# Nanobody replacements against a PadR family regulator

The target is a PadR family transcriptional regulator from Frondihabitans sp. PhB188.

Target sequence: MGGFGRGGDRSRRSRARPGNIRLVILALLGEAPSNGYALMKSIAERTDNAWQPSPGSMYPTLSQLVDNDLIHDTKSGGQQTFALTTEGATFEAAHTAEIDDAWNEARANTNPDGDEFLASALKLAGATKQFSFSATPEQRKAGRNKMDEARRALYSILAE

Starting nanobody, numbered sequentially along the chain: QVQLVESGGGLVQAGGSLRLSCAASGYFDFYIRDGWFRQAPGKEREGVAAMWRSSGSTLYADSVKGRFTISRDKGKNTVYLQMDSLKPEDTATYYCAAKYYVSRTTYSYQWGQGTQVTVSS

A model of the two together, with the target as the first chain:
């Protein structure tokens, strides 16, 4: 390995399955401070129980996030409550697409007869919503063309 | 679409003050959090201050606590960063950002174009 550019597993860590719980914890704490129990409950509720993290996955992940200075333990009233640090807020802001993908992957697992196709459809729906809030008129025109192409392609596949 | 425009940057001597403004246009429903970030040359962008829309709770980087204050107007379409006791280390391009829901599991994070703050010794 010649040492040119950035090597190693950085892109792998951003795609890793264990990272999904970490990503959604940061997103939820980005809404409000919370505790481990409430975080587990929120993940289950938002994914219609397709993803029900256990204490055995939740609490080690929370400890890791504290150790990495992305969240901190507020220790409010003796109850363990967590909140974002500014580093955590920065990380969350830089990883919005990965956070959305983590949610959509979890929700797709509620449909066992079409999980991978449904996951792709939900990721596209999420991207479309983000696009519609941010796109310029020129980008909207290009995006519409791409969506029309995809729609026609699906019909062509079905006609085969 | 929501657009954010920063203003109020400039050159100031150490110990001085500046007030940055971030005006938002477009749709404001389902806002979660307003924030200020900064990026000095050769450094990564870092969070400076945040304020949650619903609770009014604030978060500050340790390097600016007690010197910077985030606030918003009662019309809810302009966010401010009051920067007092400025230091040369505060020199950076400052960006405002807003986080809001698109759906229960999809967020949008909108950024302004940035305004330069330069603090001379």
């Amino acid at each position: 390995m010649g040492g040119f550019g950035r090597g190693g597993d950085r892109s792998r860590r951003s795609r890793a399955r264990p990272g999904n719980i970490r990503l959604v914890i940061l997103a939820l704490l980005g809404e409000a401070p919370s505790n481990g129990y409430a975080l587990m409950k929120s993940i289950a509720e938002r994914t219609d129980n397709a993803w029900q993290p256990s204490p055995g996955s939740m609490y080690p992940t929370l400890s890791q996030l504290v150790d990495n200075d992305l969240i901190h333990d507020t220790k409010s009233g003796g109850q363990q409550t967590f909140a974002l640090t500014t580093e955590g807020a920065t990380f969350e802001a830089a990883h919005t697409a990965e956070i959305d993908d983590a949610w959509n992957e979890a929700r797709a697992n509620t449909n066992p007869d079409g999980d991978e196709f449904l996951a792709s459809a939900l990721k596209l729906a999420g991207a479309t919503k983000q696009f519609s809030f941010s796109a310029t008129p020129e980008q909207r025109k290009a995006g519409r063309n791409k969506m029309d192409e995809a729609r026609r392609a699906l019909y062509s596949i079905l006609a085969e | 679409q929501v657009q954010l425009v920063e203003s109020g940057g400039g050159l100031v001597q150490a110990g001085g003050s500046l007030r940055l403004s971030c005006a938002a246009s477009g749709y404001f429903d389902f806002y979660i959090r307003d924030g200020w970030f900064r990026q000095a040359p050769g450094k990564e962008r870092e969070g400076v201050a945040a304020m949650w829309r619903s609770s009014g709770s604030t978060l500050y980087a340790d390097s600016v606590k007690g010197r910077f204050t985030i606030s918003r107007d009662k019309g809810k379409n302009t966010v401010y960063l009051q920067m007092d006791s400025l230091k040369p280390e505060d020199t950076a391009t400052y960006y405002c950002a807003a986080k809001y829901y698109v759906s229960r599991t999809t967020y949008s994070y909108q950024w302004g174009q940035g305004t330069q703050v330069t603090v001379s010794s």

Every structure and outcome here is a computed prediction, and none is measured.

## The three CDR loops

What does replacing Leu59 to Tyr do in the binder's CDR2? Predicted binding is weaker than for the starting design, the current lead. Leucine rests against target Thr85 and Thr86. With tyrosine the model cannot place the binder reliably, so crowding by the ring is only a guess.

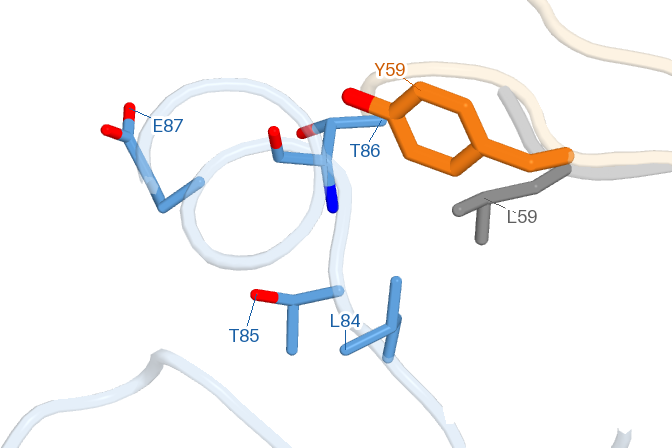
Leu59 to Tyr, overlaid on the earlier pose near target Thr85 and Thr86, with the old side chain gray, the new one orange and target residues blue. Only one of the repeated predictions is pictured each time, with dashes for its possible hydrogen bonds; the description keeps to bonds found in a majority of the models.

How does Ser108 to Glu, in CDR3, compare? The modelled interface deteriorates. Serine only grazes target Gln130, and the longer, charged glutamate leaves the binder's position uncertain. So faint a contact does not explain the loss.

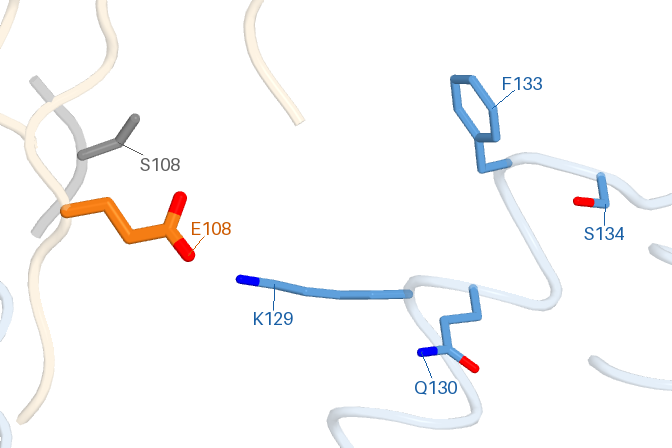
Ser108 to Glu, with target Lys129, Gln130 and Phe133.

What if CDR3 takes both Tyr100 to Val and Ser103 to Tyr? Predicted affinity falls. In the current lead, Tyr100 lies against target Phe133 and Ser103 brushes target Lys129. The new design has no dependable pose, and neither replacement can be blamed alone.

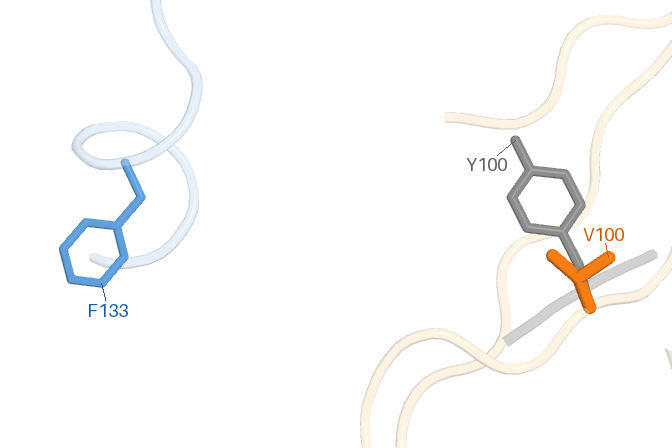
Tyr100 to Val, with target Phe133.

What follows from Lys99 to Trp in CDR3? By the model, this design is less likely to bind. Lysine lies along target Glu92 and forms a salt bridge with it. Tryptophan is bulky and uncharged, which may be why no convincing complex emerges.

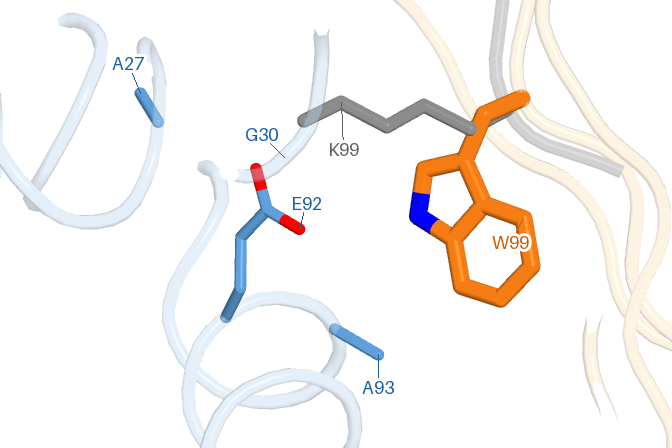
Lys99 to Trp, overlaid on the earlier pose near target Ala27 and Glu92.

And Arg33 to Gln, in CDR1? The modelled interface deteriorates. Arginine hydrogen-bonds to the backbone of target Gly30 and forms a second salt bridge to target Glu92. Glutamine is shorter and neutral, and the pose becomes uncertain, suggesting that Glu92 favors two positive partners.

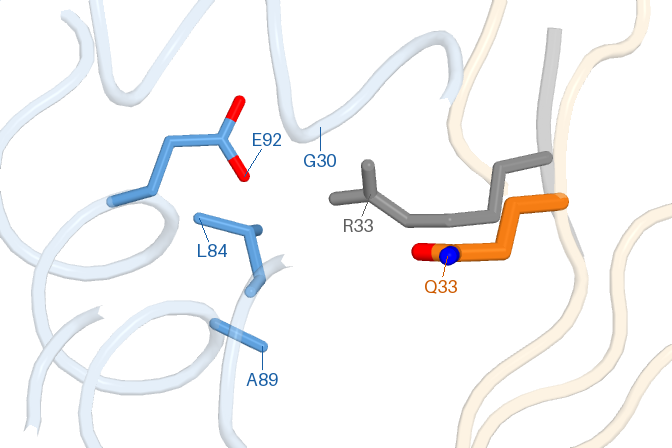
Arg33 to Gln, with target Gly30 and Glu92.

How does CDR3 respond to Arg104 to Leu? Predicted binding weakens, so the starting design remains the current lead. Arg104 packs against target Arg46 and hydrogen-bonds to it through the binder's backbone. Leucine could in principle do both, yet no trustworthy pose results, and these contacts do not say why.

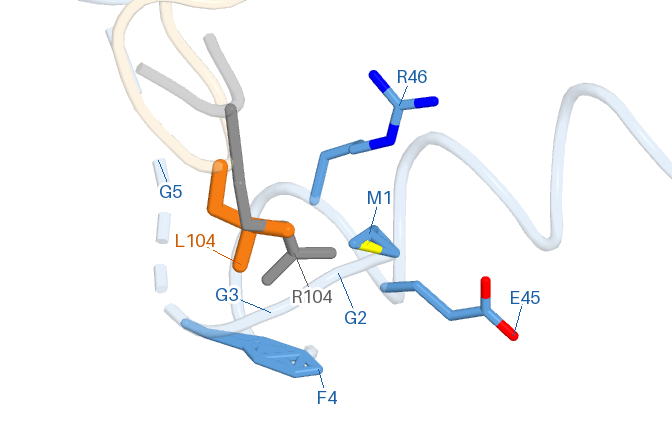
Arg104 to Leu, with target Glu45, Arg46 and the target's N-terminal residues.

## CDR3 and the target's helices

What is the effect of Tyr109 to Phe in CDR3? Predicted affinity rises, and this design becomes the current lead. Tyrosine touches only target Ala93, whereas phenylalanine also reaches Glu92 and Thr96. Without its hydroxyl, the ring may settle better against this helix. Binder Lys99 gains a hydrogen bond to the backbone of target Ala27, although binder Arg104 and Tyr107 lose some of theirs.

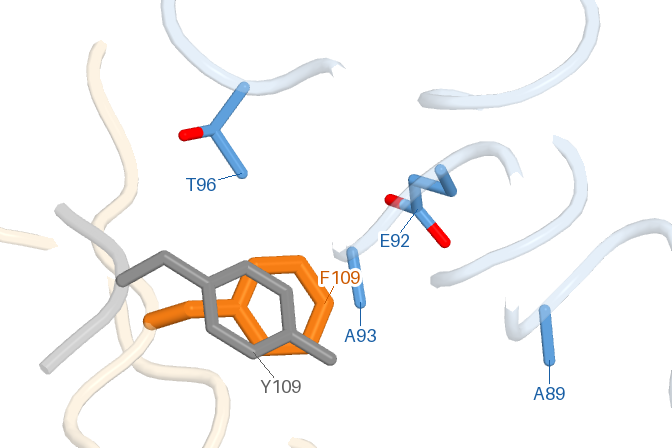
Tyr109 to Phe, with target Glu92, Ala93 and Thr96.

What does Tyr101 to Lys do in the same loop? The modelled interface improves, and the replacement is kept. Tyrosine hydrogen-bonds to target Glu31 and Arg46. Lysine forms a salt bridge with Glu31, which plausibly outweighs sitting near the positive Arg46. Hydrogen bonds also return between binder Arg104 and target Arg46, and between binder Tyr107 and target Glu31.

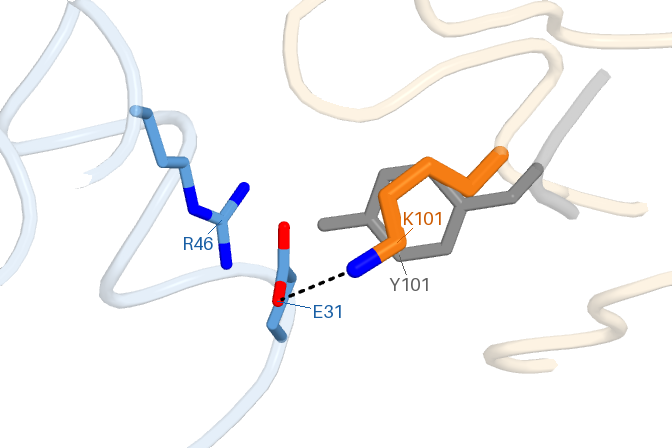
Tyr101 to Lys, with target Glu31 and Arg46.

How does the neighboring replacement Tyr107 to Lys fare? Predicted affinity falls sharply. Tyrosine lies against target Ala27 and Glu31 and hydrogen-bonds to Glu31 and Arg46. Lysine pairs with Glu31 but gives up the Ala27 contact and brings positive charge near Arg46. Binder Lys101 loses its own salt bridge, so the two lysines may compete for one carboxylate.

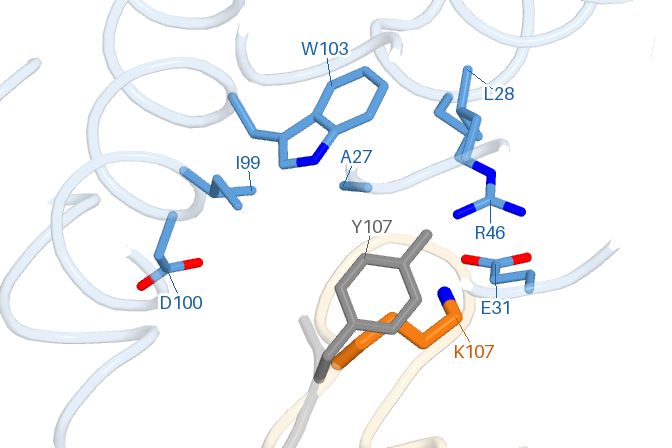
Tyr107 to Lys, with target Ala27, Glu31 and Arg46.

## CDR2 and the target's strands

What happens with Leu59 to Gln in CDR2? Predicted binding is much weaker. The polar side chain leaves target Thr85 and Thr86 for His72, and binder Trp52 loses its hydrogen bond to the backbone of target Glu31. A compact, nonpolar residue seems to suit this spot better.

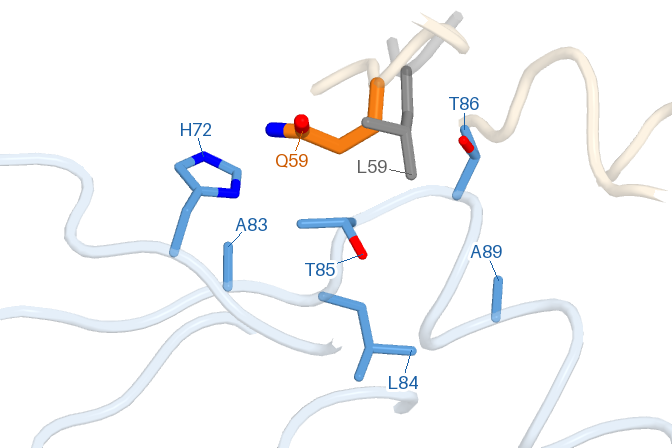
Leu59 to Gln, with target His72, Thr85 and Thr86.

What about Trp52 to Tyr, also in CDR2? The model finds this design more likely to bind, making it the current lead. Tryptophan hydrogen-bonds to the backbone of target Gly30 and Glu31. Tyrosine bonds instead to the backbone of target Leu29 and Leu84, and nestles against target Gly30 through Pro33 and Ala83. The slimmer ring appears to fit between loop and strand, where its hydroxyl can both donate and accept hydrogen bonds.

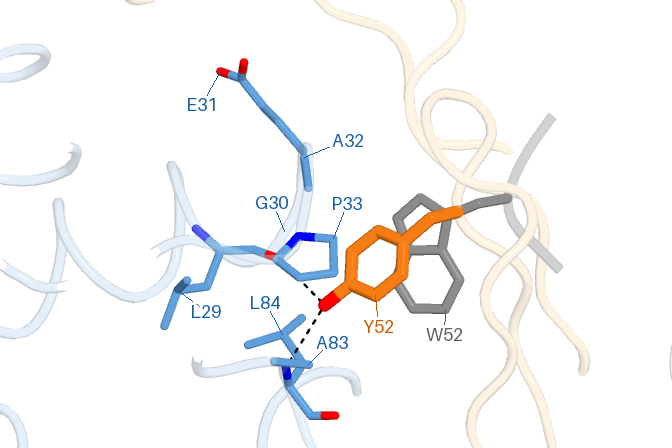
Trp52 to Tyr, with target Leu29 through Pro33, Ala83 and Leu84.

## CDR3 and its surroundings

What comes of Phe109 to Val in CDR3? The modelled interface deteriorates badly. Both residues touch target Ala93, while binder Phe37 loses its contact with target Ala89. The contacts explain little of so large a drop, though valine may leave empty space that the ring fills.

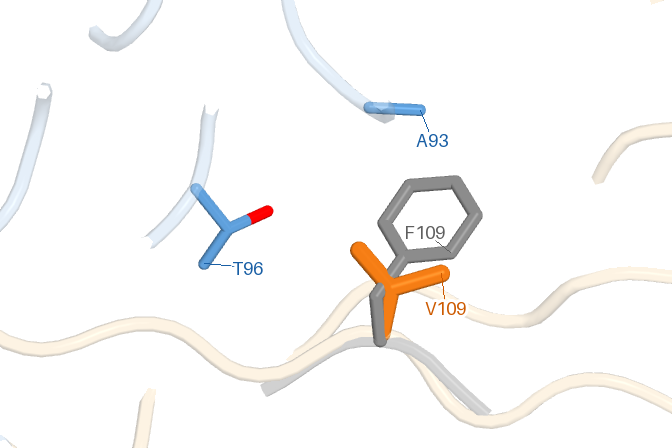
Phe109 to Val, with target Ala93 and Thr96.

How does Arg104 to Ser compare? Predicted affinity is about the same, and the current lead keeps arginine. Here Arg104 has a salt bridge to target Asp48 and a hydrogen bond to the backbone of target Glu45. Serine loses both but preserves the packing and backbone hydrogen bond with target Arg46. The charge therefore looks dispensable, and leucine's earlier loss may reflect its shape or nonpolar character.

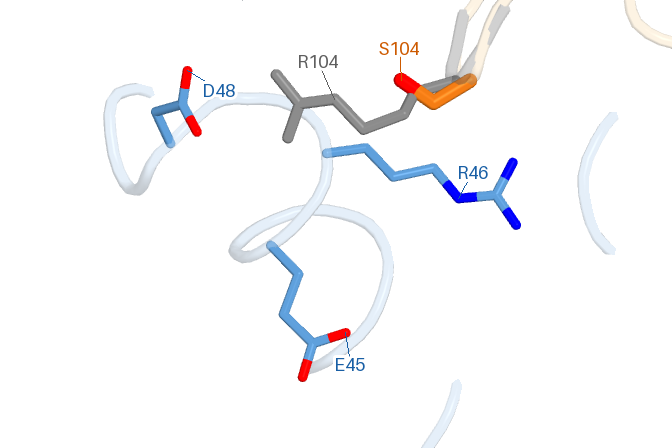
Arg104 to Ser, with target Glu45, Arg46 and Asp48.

What if Ser55 to Asp in CDR2 accompanies Thr106 to Asp in CDR3? Predicted binding is stronger, and both replacements carry forward. Asp55 rests against target Pro33, which serine only skims. Thr106 has glancing contacts with target Asp100, Gly126 and Gln130, while Asp106 sits near the like-charged Asp100, hardly an obvious benefit. Binder Arg33 and Phe109 gain packing, but credit cannot be divided between the replacements.

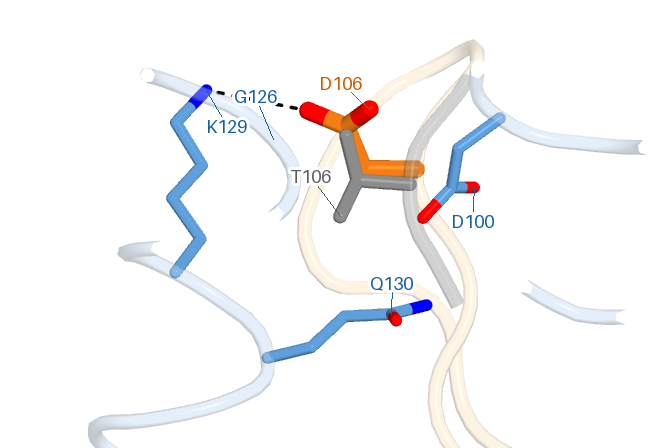
Thr106 to Asp, with target Asp100, Gly126, Lys129 and Gln130.

What do Tyr100 to Met and Asp106 to Tyr do together in CDR3? The modelled interface is essentially unchanged in quality, and neither is adopted. Methionine keeps tyrosine's contact with target Phe133. Tyr106 trades the like-charge pairing for packing against target Asp100 and Gly126, and binder Ser108 gains a hydrogen bond to target Gln130. Both positions may be tolerant, or their effects may cancel.

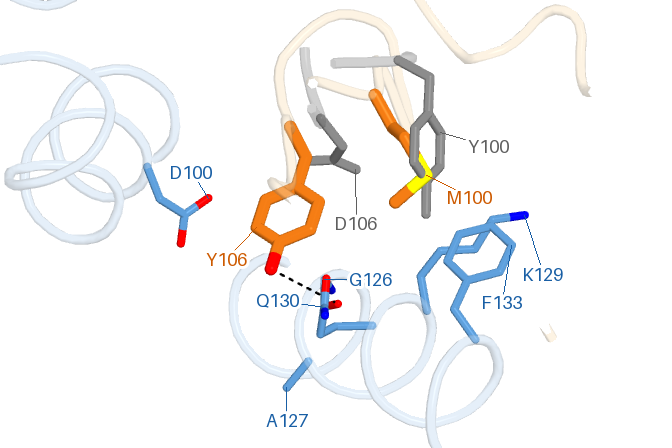
Asp106 to Tyr and Tyr100 to Met, with target Asp100, Gly126 and Phe133.

## Beside the target's Pro33 loop

What is the result of Tyr52 to Pro in CDR2? By the model, the design is far less likely to bind. Proline offers neither the aromatic ring that lies along this target loop nor the hydroxyl that can reach target Leu29 and Leu84, and it constrains the binder's backbone. Any of these could explain why no reliable pose is found.

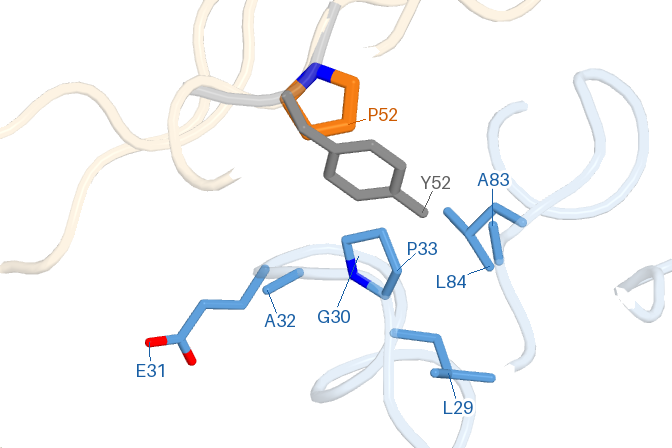
Tyr52 to Pro, overlaid on the earlier pose near target Leu29, Pro33 and Leu84.

How do Leu59 to Arg in CDR2 and Tyr100 to Asp in CDR3 fare together? Predicted affinity drops steeply. Leucine now packs against target Leu84, which arginine merely brushes, and aspartate abandons target Phe133 without finding a steady partner. Charges displace two nonpolar contacts at once, so the share of each is unknown.

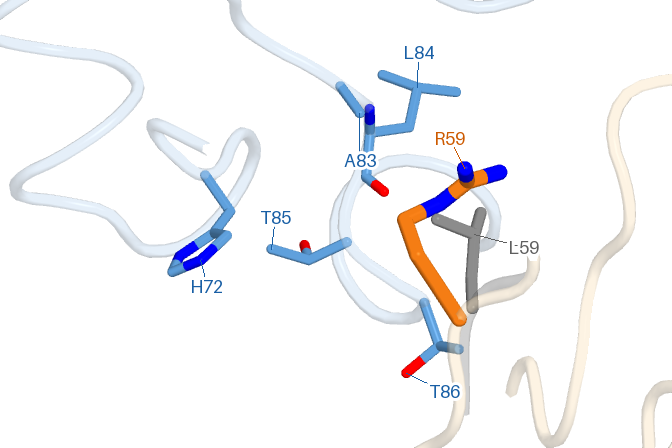
Leu59 to Arg, with target Ala83, Leu84 and Thr86.

What does Ile32 to Ala do in CDR1? The modelled interface improves, and this design becomes the current lead. Both side chains touch target Glu31. The smaller one may give its neighbors room: binder Lys99 now packs against Glu31 and binder Tyr107 against target Arg46, although binder Tyr52, Asp55 and Lys101 each lose a contact.

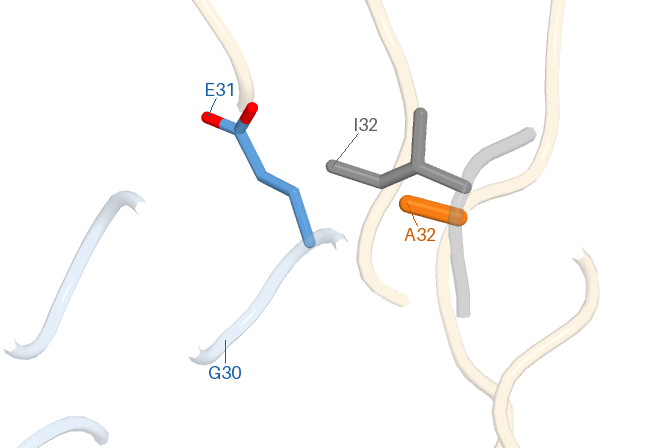
Ile32 to Ala, with target Gly30 and Glu31.

## The whole interface

The best design carries Ile32 to Ala, Trp52 to Tyr, Ser55 to Asp, Tyr101 to Lys, Thr106 to Asp and Tyr109 to Phe. Its predicted binding is far stronger than the starting design's, and its pose is confidently modelled.

Its sequence: QVQLVESGGGLVQAGGSLRLSCAASGYFDFYARDGWFRQAPGKEREGVAAMYRSDGSTLYADSVKGRFTISRDKGKNTVYLQMDSLKPEDTATYYCAAKYKVSRTDYSFQWGQGTQVTVSS

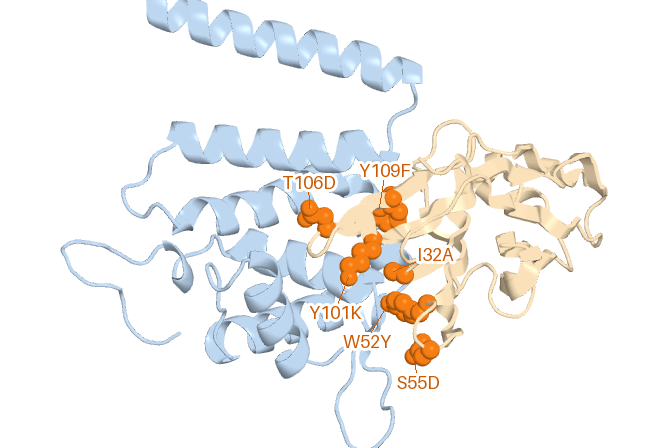
The final complex, with the target pale blue, the binder pale orange and side chains that differ from the start as orange spheres.

The predictions favor positive side chains at binder positions 33 and 99, both paired with target Glu92. They also favor three aromatic rings on the binder: Tyr52 between the target's loop and strand, Tyr107 against target Glu31 and Arg46, and Phe109 on the helix bearing target Glu92 and Thr96. Binder framework residues Phe37 and Trp111 cover the same helix.

Leucine is preferred at binder position 59 and a small residue at 32. Lysine at 101 helps when introduced, though its salt bridge is absent from the final model. Binder Asp106 ends up paired with target Arg107 and Lys129, but is never tested alone. Position 104 accepts arginine or serine.

On the binder, the predictions argue against removing the charges at 33 or 99, giving up the rings at 52, 107 or 109, making 59 bulky or polar, and placing leucine at 104 or glutamate at 108.